A Nanobody Against a Leptospira Response Regulator Domain, Worked Change by Change

The target is a response regulatory domain-containing protein from Leptospira. Response regulators are bacterial signalling proteins, typically switched by phosphorylation of a conserved aspartate.

Target sequence: MKVLVLDSGATVRKIISSFFPSEDFQIVEAATAKEGLDLAFQESFDLITIGMVLPDADGFSVCKIIRGSLRDKKSSACKDSKIYLITSGDIDSNRDKAIEFGFDGIYPKPSGIEEFKAVIEKIIELAYGQENTTHVVSQDHKKIAIVDDSELNLLLLGKILKKNGFQVQAFTEGKKALEFLLSTDMEISHIFTDWVMPDFSGEEFVEAMRKQNRFDSIPIAVITGLEENEGISISKLPKNVQILHKPYSERSILEYIQKN

The binder is a nanobody, a single antibody domain that meets its target mainly through three loops, CDR1, CDR2 and CDR3. Residues in both chains are numbered sequentially from the first one shown, not by an antibody scheme.

Starting binder sequence: QVQLVESGGGLVQAGGSLRLSCAASGFTSGILMMRWYRQAPGKEREWVAAIEWDDGETYYADSVKGRFTISRDNAKNTVYLQMNSLKPEDTAVYYCNVIEDNGEDGPNGYWGQGTQVTVSA

Structure prediction before any mutation:
């Protein structure tokens, strides 16, 4: 496992680096956004930790460039890396922006050594964890369709799913998703759909899917910011359809897939 | 109310030197970092140098390494930029920036009004 630790604080970098077992991890440290980006475009890293405040930029800008910006018309070597924001700023107010900019998680910059250790151990488990998921997930029947009229939302959810070994079929229109599903021999294991979409709503998509008996076994997750009393009744949802409320996390997506 | 007072700008011939100062006041927490940026006419603002307040670690843009030195006086909450071997391309408005050590959102902090540096050929 190769790790890039990007933080302006030398002490913070040393603390973070000390929690990676040296036998299993190669650590590269960087203090500035320029150094970190040069490394991320030159070499591949499995894991990147980024501090919010850097001498020459902010951590959001660095992540955005790594994830999808071009540098001299080239993608970074780390476009699909696990990237975590470590910040002394407020976690709740920054969570949505961190997801938007392509972070896999946001964690507080703790004042205590035990909290730092817990954060790093969790990050290692997510990136290095070899339980029954690493080989099975990447090669198995886990093909997932995602439907959302927002290309940004498709990009964000698609990144989560692809990093966890799923093949993704993304659609900006429910009608095109339905046409694909009706015509394909591909076995889709899960479907994620937005509820509110122009022209062909998530409700219409779910209803059409459940008119086809062959699709009844495919679990559908409705991703919505609506509360239950604002237009979605759980008791009125078809079989094997669940609501996932925004904001979602990688953990909540994976837990849903595991249960269904 | 956070205030930044910049001084030391002016007109100088190429090869000359200037020393910029920026005094910070009105913050309720300590200083995390102070930075210098510059903006030439018709160009985007660019980072020049930074100093971490606690340990004094310094950082420089490649275009100024070896010519500019950032330093601080913790007792006066003041950052300095010693600019040596100045070139016409160093002509810009120089901005001071401070980041408070208070756990606030966003890394941008507070900005000064800027001081003009003009380097004649």
């Amino acid at each position: 496992m190769k790790v890039l630790v990007l933080d302006s604080g030398a002490t913070v970098r040393k603390i973070i680096s000390s929690f990676f077992p040296s036998e299993d991890f190669q650590i590269v440290e960087a203090a500035t956004a320029k150094e970190g980006l040069d490394l991320a475009f030159q070499e591949s890293f499995d894991l990147i930790t980024i501090g919010m405040v850097l001498p020459d930029a902010d951590g959001f800008s660095v992540c955005k460039i790594i994830r999808g910006s071009l540098r001299d018309k080239k993608s970074s070597a780390c476009k699909d890396s696990k990237i975590y924001l470590i910040t002394s700023g407020d976690i709740d107010s920054n969570r949505d922006k961190a997801i938007e900019f392509g972070f896999d998680g946001i964690y507080p910059k703790p004042s205590g050594i035990e909290e730092f250790k817990a954060v790093i151990e969790k990050i290692i488990e997510l990136a290095y964890g070899q339980e029954n998921t690493t080989h099975v997930v990447s090669q198995d029947h886990k093909k997932i369709a995602i439907v959302d009229d927002s290309e940004l939302n498709l990009l964000l959810l698609g990144k989560i799913l692809k990093k966890n070994g799923f093949q993704v079929q993304a659609f900006t229109e429910g009608k095109k998703a339905l046409e694909f599903l009706l015509s394909t021999d591909m076995e889709i294991s899960h479907i994620f759909t937005d509820w509110v979409m122009p022209d062909f709503s998530g409700e219409e998509f779910v209803e059409a899917m459940r008119k086809q008996n062959r699709f009844d076994s495919i679990p559908i997750a409705v991703i919505t910011g609506l509360e239950e009393n604002e237009g979605i009744s759980i008791s009125k949802l078809p079989k094997n359809v669940q609501i996932l409320h925004k904001p979602y996390s990688e953990r909540s997506i994976l837990e849903y897939i595991q249960k269904n | 109310q956070v205030q930044l007072v910049e001084s030391g700008g002016g007109l100088v011939q190429a090869g000359g030197s200037l020393r910029l100062s920026c005094a910070a006041s009105g913050f309720t927490s300590g200083i995390l970092m102070m930075r210098w940026y510059r903006q030439a006419p018709g160009k985007e603002r660019e980072w020049v140098a930074a100093i971490e307040w606690d340990d004094g670690e310094t950082y420089y843009a490649d275009s100024v390494k070896g010519r500019f030195t950032i330093s601080r006086d913790n007792a006066k909450n003041t950052v300095y930029l010693q600019m040596n071997s100045l070139k016409p391309e160093d002509t810009a408005v120089y901005y001071c920036n401070v980041i408070e050590d208070n756990g606030e959102d966003g890394p941008n902090g507070y900005w000064g009004q800027g001081t003009q540096v003009t380097v004649s050929a």

The site on the target is built mostly from loops. One stretch, Met52 to Asp58, offers greasy side chains and two prolines, then ends in acid. Around it lie Ser8 and Gly9, Ala31 and Thr32, the polar run Ser88 to Asp90, and the basic residues Lys34 and Lys109.

In the starting complex, CDR1 of the binder covers the target's Val53, Leu54 and Pro55 with Leu32 and Met33, while Arg35 hydrogen-bonds to the backbone of Leu54. The binder's framework residue Trp47 lies against Pro55 and Asp56. In CDR2, Ala50 meets Pro55, Glu52 hydrogen-bonds to Ser8, and Tyr59 reaches Ser8, Thr32 and Pro55; nearby, Asp62 forms a salt bridge with Lys34. In CDR3, Ile99 touches Val53 and Pro107 touches Met52 and Asp58.

Every structure and every outcome here is computed, not measured. Each mutant is compared with the best design so far, called the incumbent, and replaces it only if favored.

The first mutant has methionine in place of Pro107, in the binder's CDR3. It is disfavored by the calculation. In the incumbent, Pro107 sits against the target's Met52 and Asp58; with methionine, the model settles on no reliable placement, so no new contacts can be read. Methionine is greasy too, but a flexible chain may be a poor substitute for proline's rigid ring.

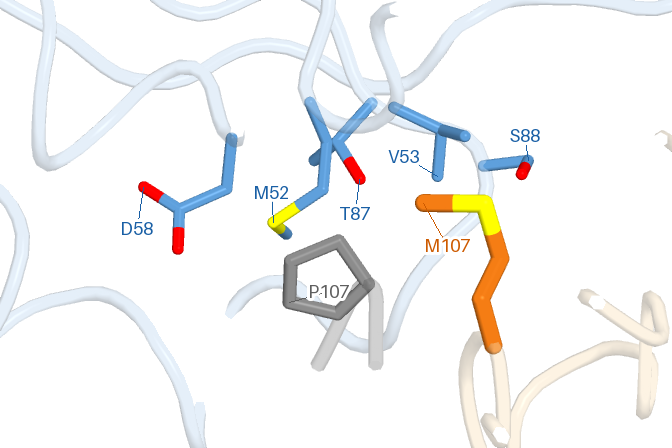
Methionine in place of the binder's Pro107, laid onto the earlier design's pose, with the old side chain gray, the new one orange and the target's Met52, Val53, Asp58, Thr87 and Ser88 blue. Each close-up shows one of several predicted models, with close polar atoms joined by dashes; some don't hold up in repeat predictions, and the text doesn't count them.

The next mutant combines aspartate in place of Tyr59, in CDR2, with threonine in place of Pro107. The calculation disfavors the pair. Tyr59 had rested on the target's Thr32 and Pro55 and hydrogen-bonded to the backbone of Ser8, but the mutant's placement is uncertain. A small charged group is probably a poor replacement for an aromatic ring beside proline, though the two changes cannot be separated.

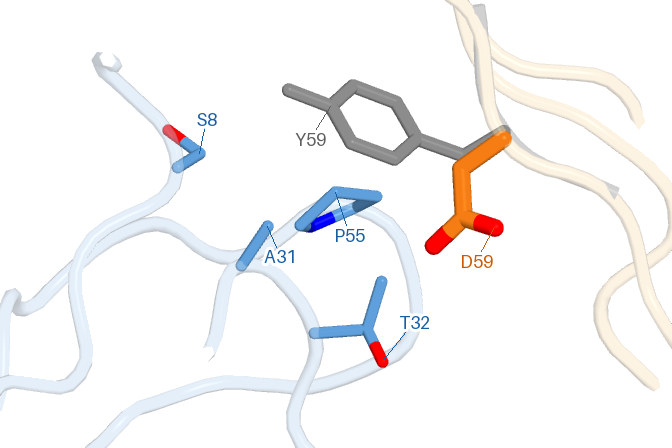
Aspartate in place of the binder's Tyr59, laid onto the earlier design's pose, with the target's Ser8, Ala31, Thr32 and Pro55.

Tryptophan in place of Pro107 is also disfavored by the calculation. The compact proline had touched the target's Met52 and Asp58; the large aromatic side chain leaves the complex without a dependable placement. Its bulk may be more than this spot accommodates.

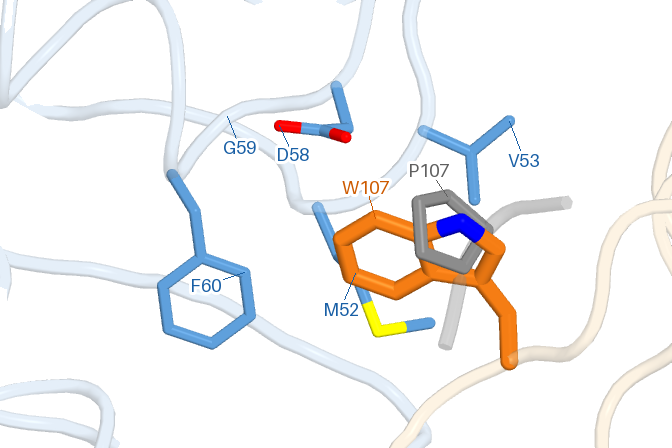
Tryptophan in place of the binder's Pro107, with the target's Met52, Val53, Asp58, Gly59 and Phe60.

In CDR1, a mutant carries methionine in place of Leu32 and valine in place of Met33. It is disfavored by the calculation. Leu32 had covered the target's Val53, and Met33 had covered Val53, Leu54 and Pro55. Both replacements are still greasy, yet the predicted placement is no longer trustworthy. Valine's shorter reach may matter, but the pair does not show which change is responsible.

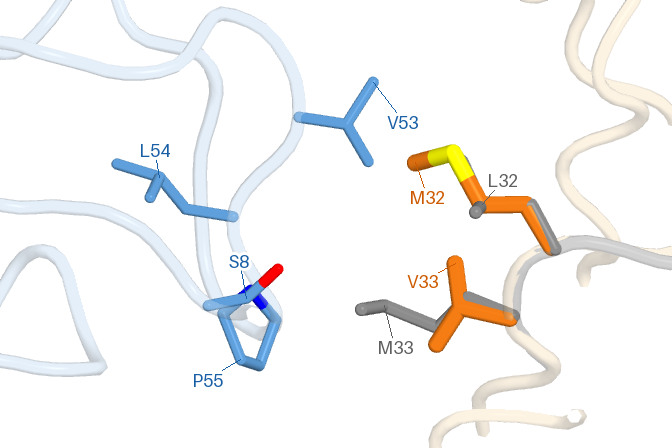
Valine in place of Met33 and methionine in place of Leu32 in the binder, laid onto the earlier design's pose, with the target's Ser8, Val53, Leu54 and Pro55.

Another mutant pairs tryptophan in place of Tyr59 with tyrosine in place of Asp105, in CDR3. This combination is disfavored by the calculation. Tyr59 had its hydrogen bond to the backbone of the target's Ser8 and its contacts with Thr32 and Pro55, whereas Asp105 only grazed Gly89. Neither new residue has a reliable position. Both are larger than what they replace, so crowding is possible, at one place or both.

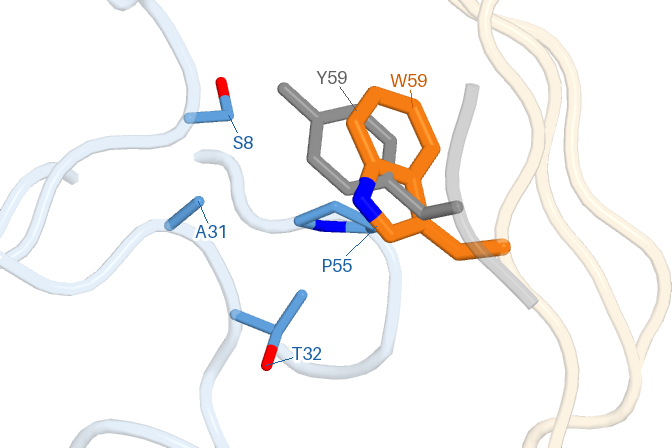
Tryptophan in place of the binder's Tyr59, with the target's Ser8, Ala31, Thr32 and Pro55.

Glycine in place of Asp105, made alone, is disfavored by the calculation. Since Asp105 made only a marginal contact with the target's Gly89, lost contacts explain little, and the mutant has no dependable placement to inspect. One possibility is that glycine makes the binder's loop too flexible.

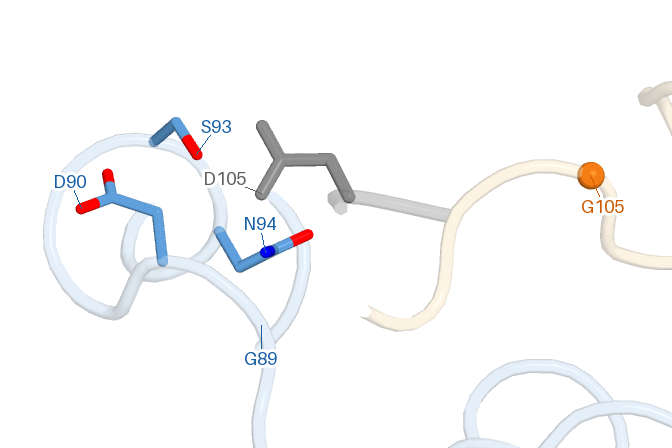
Glycine in place of the binder's Asp105, laid onto the earlier design's pose, with the target's Gly89, Asp90, Ser93 and Asn94.

Leucine in place of Pro107 is likewise disfavored by the calculation. Proline's contacts with the target's Met52 and Asp58 give way to an unresolved placement. Leucine is greasy, as proline is, so greasiness alone does not seem to be what this position needs; the rigid ring may count for more.

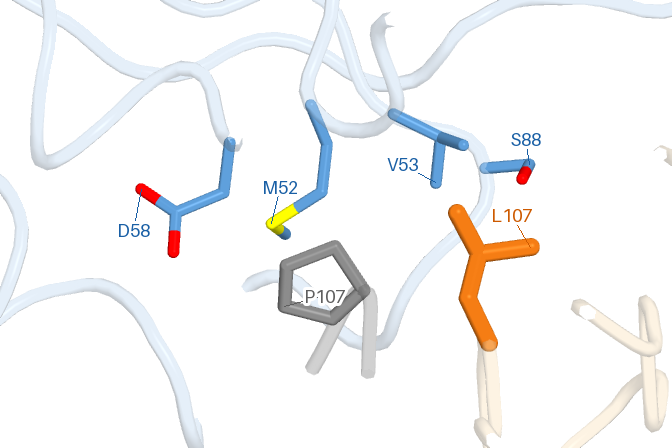
Leucine in place of the binder's Pro107, laid onto the earlier design's pose, with the target's Met52, Val53, Asp58 and Ser88.

Phenylalanine in place of Tyr59 is favored by the calculation, and this mutant becomes the incumbent. Tyrosine's hydrogen bond to the backbone of the target's Ser8 disappears, but the ring still lies on Thr32 and Pro55 and now touches Ser8 as well. Elsewhere, the binder's Asp62 loses its salt bridge with Lys34. The gain comes despite these polar losses, perhaps because phenylalanine has no hydroxyl group that must be kept satisfied when buried.

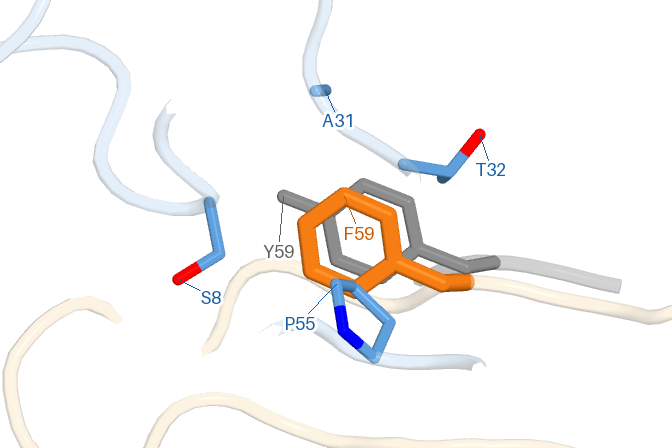
Phenylalanine in place of the binder's Tyr59, with the target's Ser8, Ala31, Thr32 and Pro55.

With Phe59 in place, a mutant brings in valine in place of Ala50 and alanine in place of Phe59, both in CDR2. It is strongly disfavored by the calculation. Ala50 had touched the target's Pro55, and Phe59 had covered Ser8, Thr32 and Pro55; neither replacement is placed with confidence. Losing the aromatic ring probably hurts, but valine's extra bulk could contribute too.

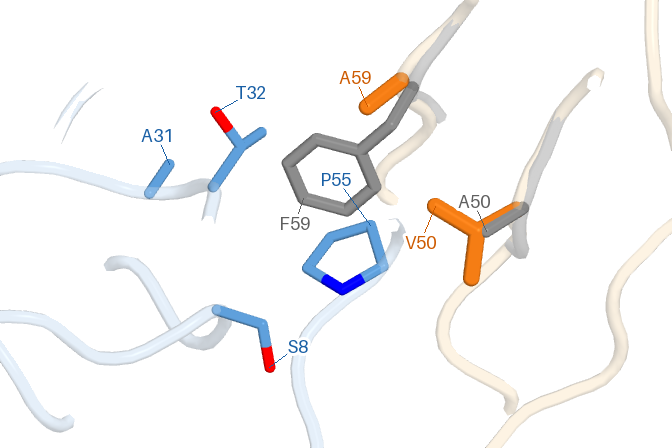
Alanine in place of the binder's Phe59 and valine in place of its Ala50, laid onto the earlier design's pose, with the target's Ser8, Ala31, Thr32 and Pro55.

A further mutant has tyrosine in place of Phe59 and isoleucine in place of Pro107. It is strongly disfavored by the calculation. Phe59 had touched the target's Ser8, Thr32 and Pro55, and Pro107 had touched Asp58 and Phe60; the mutant has no reliable placement. Because the starting design holds a clear placement with Tyr59 and Pro107 together, isoleucine probably accounts for part of the loss.

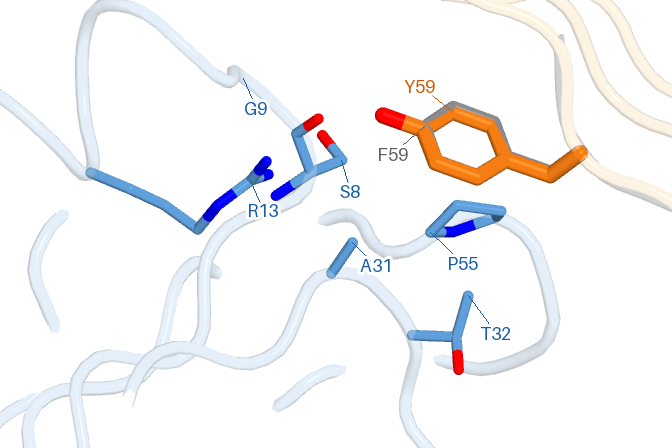
Tyrosine in place of the binder's Phe59, laid onto the earlier design's pose, with the target's Ser8, Gly9, Arg13, Ala31, Thr32 and Pro55.

Two changes in CDR3 come next: threonine in place of Ile99 and aspartate in place of Glu104. Together they are favored by the calculation and are carried forward. Thr99 keeps the contact that Ile99 made with the target's Val53. Glu104 had no lasting contact, and Asp104 merely brushes Asn94. The binder's Arg35 even loses its contact with Pro55, so the contacts do not explain the gain, nor do they show which change brings it.

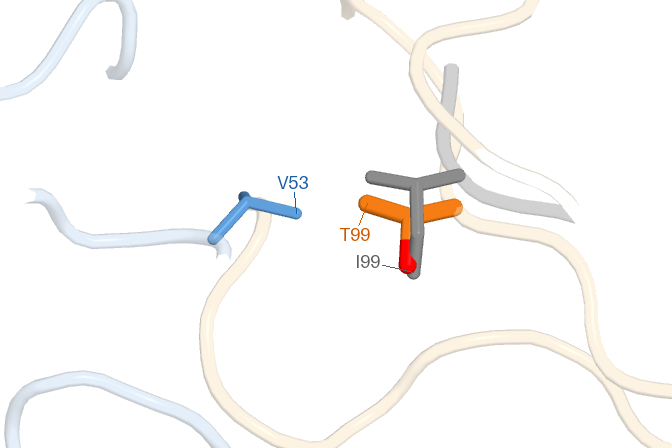
Threonine in place of the binder's Ile99, with the target's Val53.

Glutamate in place of Gly103, also in CDR3, is favored by the calculation and joins the incumbent. Gly103 had offered only a backbone-to-backbone hydrogen bond with the target's Asp90. Glu103 touches Met52, Val53 and Ser88, hydrogen-bonds through its side chain to Thr87 and to the backbone of Ser88, and forms a salt bridge with Lys109. The binder also shifts: Phe59 meets Thr32 and Pro107 meets Met52, while Met33 leaves Val53. The pairing of opposite charges with Lys109 is a likely source of the benefit.

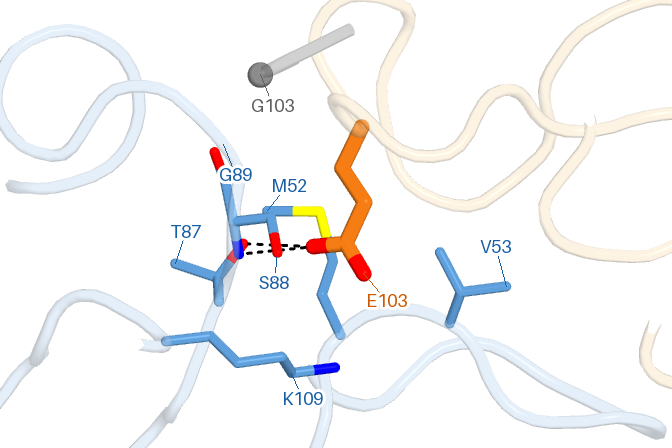
Glutamate in place of the binder's Gly103, with the old binder laid onto the new pose and the target's Met52, Val53, Thr87, Ser88, Gly89 and Lys109.

Leucine in place of Glu103 is disfavored by the calculation. Leucine touches the target's Val53 and Gly89, but the hydrogen bonds to Thr87 and Ser88 and the salt bridge with Lys109 are gone, and the binder's Phe59 loses Thr32. A greasy side chain cannot replace that polar network, which probably explains the result.

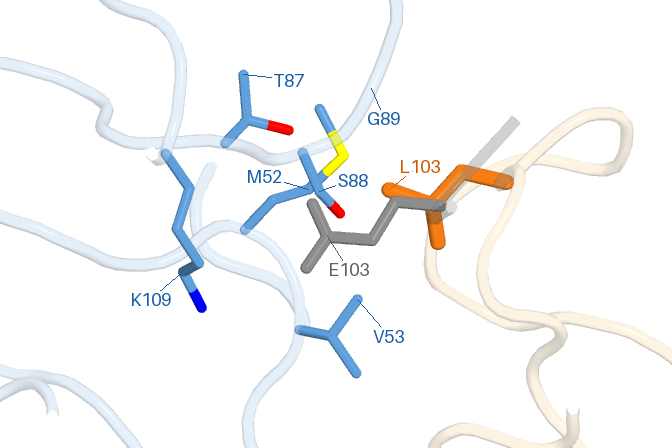
Leucine in place of the binder's Glu103, with the target's Met52, Val53, Thr87, Ser88, Gly89 and Lys109.

The following mutant joins tryptophan in place of Phe59 with isoleucine in place of Asp101, in CDR3. The calculation strongly disfavors it. Phe59 had rested on the target's Ala31, Thr32 and Pro55, while Asp101 made only a light contact with Ser88. Neither replacement has a dependable position. Tryptophan may be too large where phenylalanine fits, but isoleucine's share remains unknown.

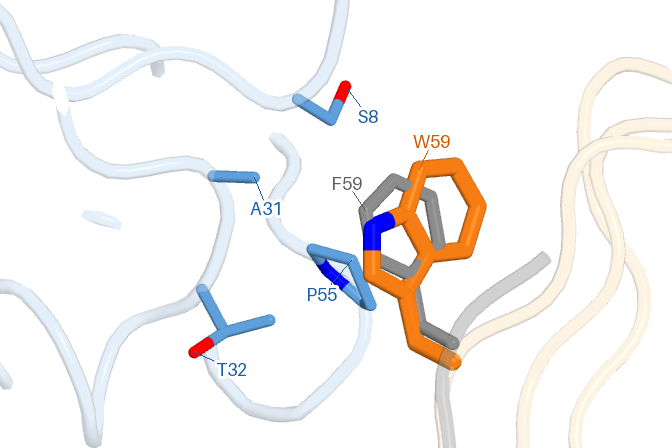
Tryptophan in place of the binder's Phe59, with the target's Ser8, Ala31, Thr32 and Pro55.

Tryptophan in place of Glu103 is strongly disfavored by the calculation. The new ring system touches the target's Met52, Val53, Gly89 and Asn94, and the binder's Phe59 gains Ser8. Yet the salt bridge with Lys109 and the hydrogen bonds to Thr87 and Ser88 vanish. Broad surface contact apparently does not repay the lost charge and polarity.

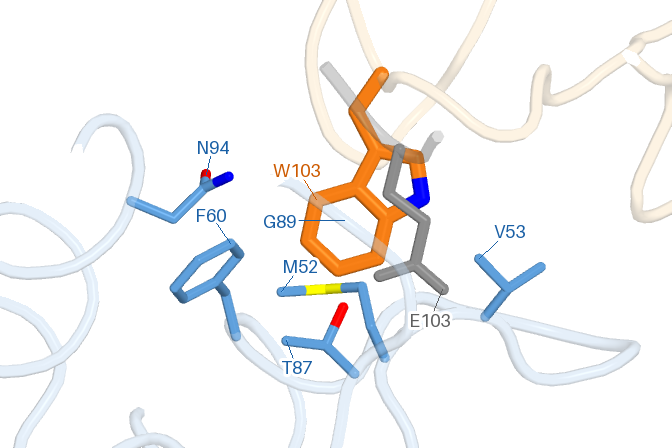
Tryptophan in place of the binder's Glu103, with the old binder laid onto the new pose and the target's Met52, Val53, Phe60, Thr87, Gly89 and Asn94.

A mutant with arginine in place of Glu52, in CDR2, and glutamate in place of Asp104 is favored by the calculation and becomes the incumbent. Arg52 keeps a hydrogen bond to the target's Ser8 and also lies against Ser8 and Gly9. Glu104, the residue the starting design had here, only skims Ser88, Gly89 and Asp90. Arginine's longer side chain may explain the wider contact, though the gain belongs to the pair.

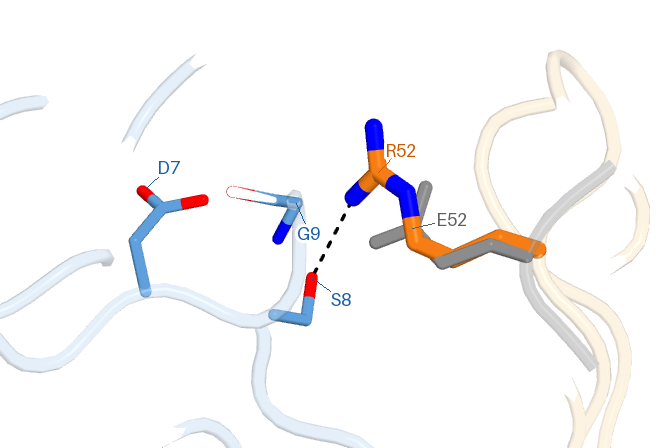
Arginine in place of the binder's Glu52, with the target's Asp7, Ser8 and Gly9.

Tyrosine in place of Asn102, in CDR3, is disfavored by the calculation. Asn102 had a backbone-to-backbone hydrogen bond with the target's Gly89; Tyr102 only lightly meets Ser88 and Gly89. Nearby, Glu103 loses its salt bridge with Lys109 and Pro107 loses Phe60. The larger side chain probably disturbs how this loop sits.

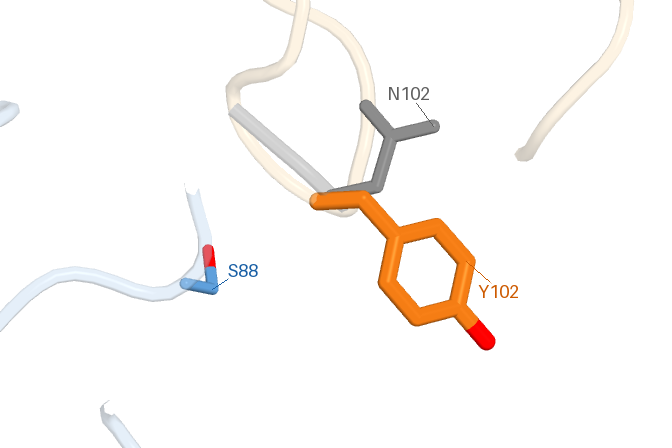
Tyrosine in place of the binder's Asn102, with the target's Ser88.

The best design overall is therefore the incumbent that Tyr102 fails to displace. It differs from the starting design by Arg52, Phe59, Thr99 and Glu103, with position 104 back to glutamate. It is strongly favored over the start by the calculation, and its predicted interface is well defined. Whether it binds in reality is unknown.

Best design sequence: QVQLVESGGGLVQAGGSLRLSCAASGFTSGILMMRWYRQAPGKEREWVAAIRWDDGETFYADSVKGRFTISRDNAKNTVYLQMNSLKPEDTAVYYCNVTEDNEEDGPNGYWGQGTQVTVSA

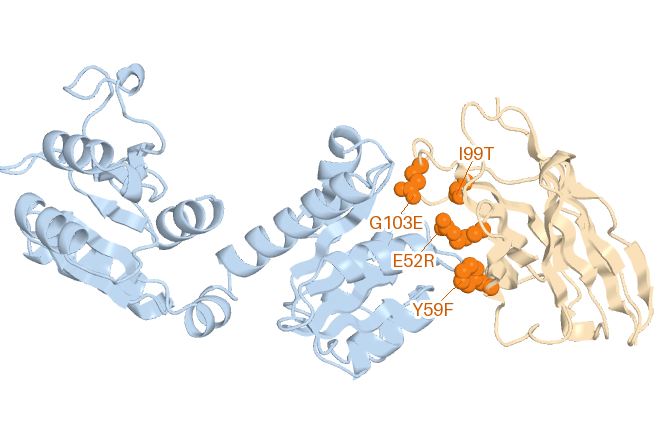
The whole complex of the best design, with the target pale blue, the binder pale orange and the side chains that differ from the start shown as orange spheres.

What this target wants, as far as the predictions show, is a binder that covers the greasy loop around Val53 and Pro55 and answers the polar surface beside it. Position 103 gives the clearest lesson. The predictions favor glutamate, which can pair with Lys109 and hydrogen-bond to Thr87 and Ser88; leucine and tryptophan both touch the target but lose that network.

Position 59 favors a phenylalanine ring against Thr32 and Pro55. Tyrosine is workable but less favored. Aspartate, alanine and tryptophan appear only in disfavored pairs, so the case against each is suggestive. Position 107 favors proline: methionine, leucine and tryptophan are each disfavored alone, and threonine and isoleucine in combination.

Arginine at position 52 suits Ser8 and Gly9, and threonine at 99 keeps contact with Val53, but each arrived with a change at 104, so its own contribution is unproven. In CDR1, keeping Leu32 and Met33 over the greasy loop is the cautious choice, as is keeping Ala50 beside Pro55. Asn102 and Asp105 are also best left alone; they contribute little side-chain contact, yet replacing either is disfavored. The predictions warn above all against trading a matched charge for greasy bulk, and against disturbing the CDR3 loop that holds Glu103 in place.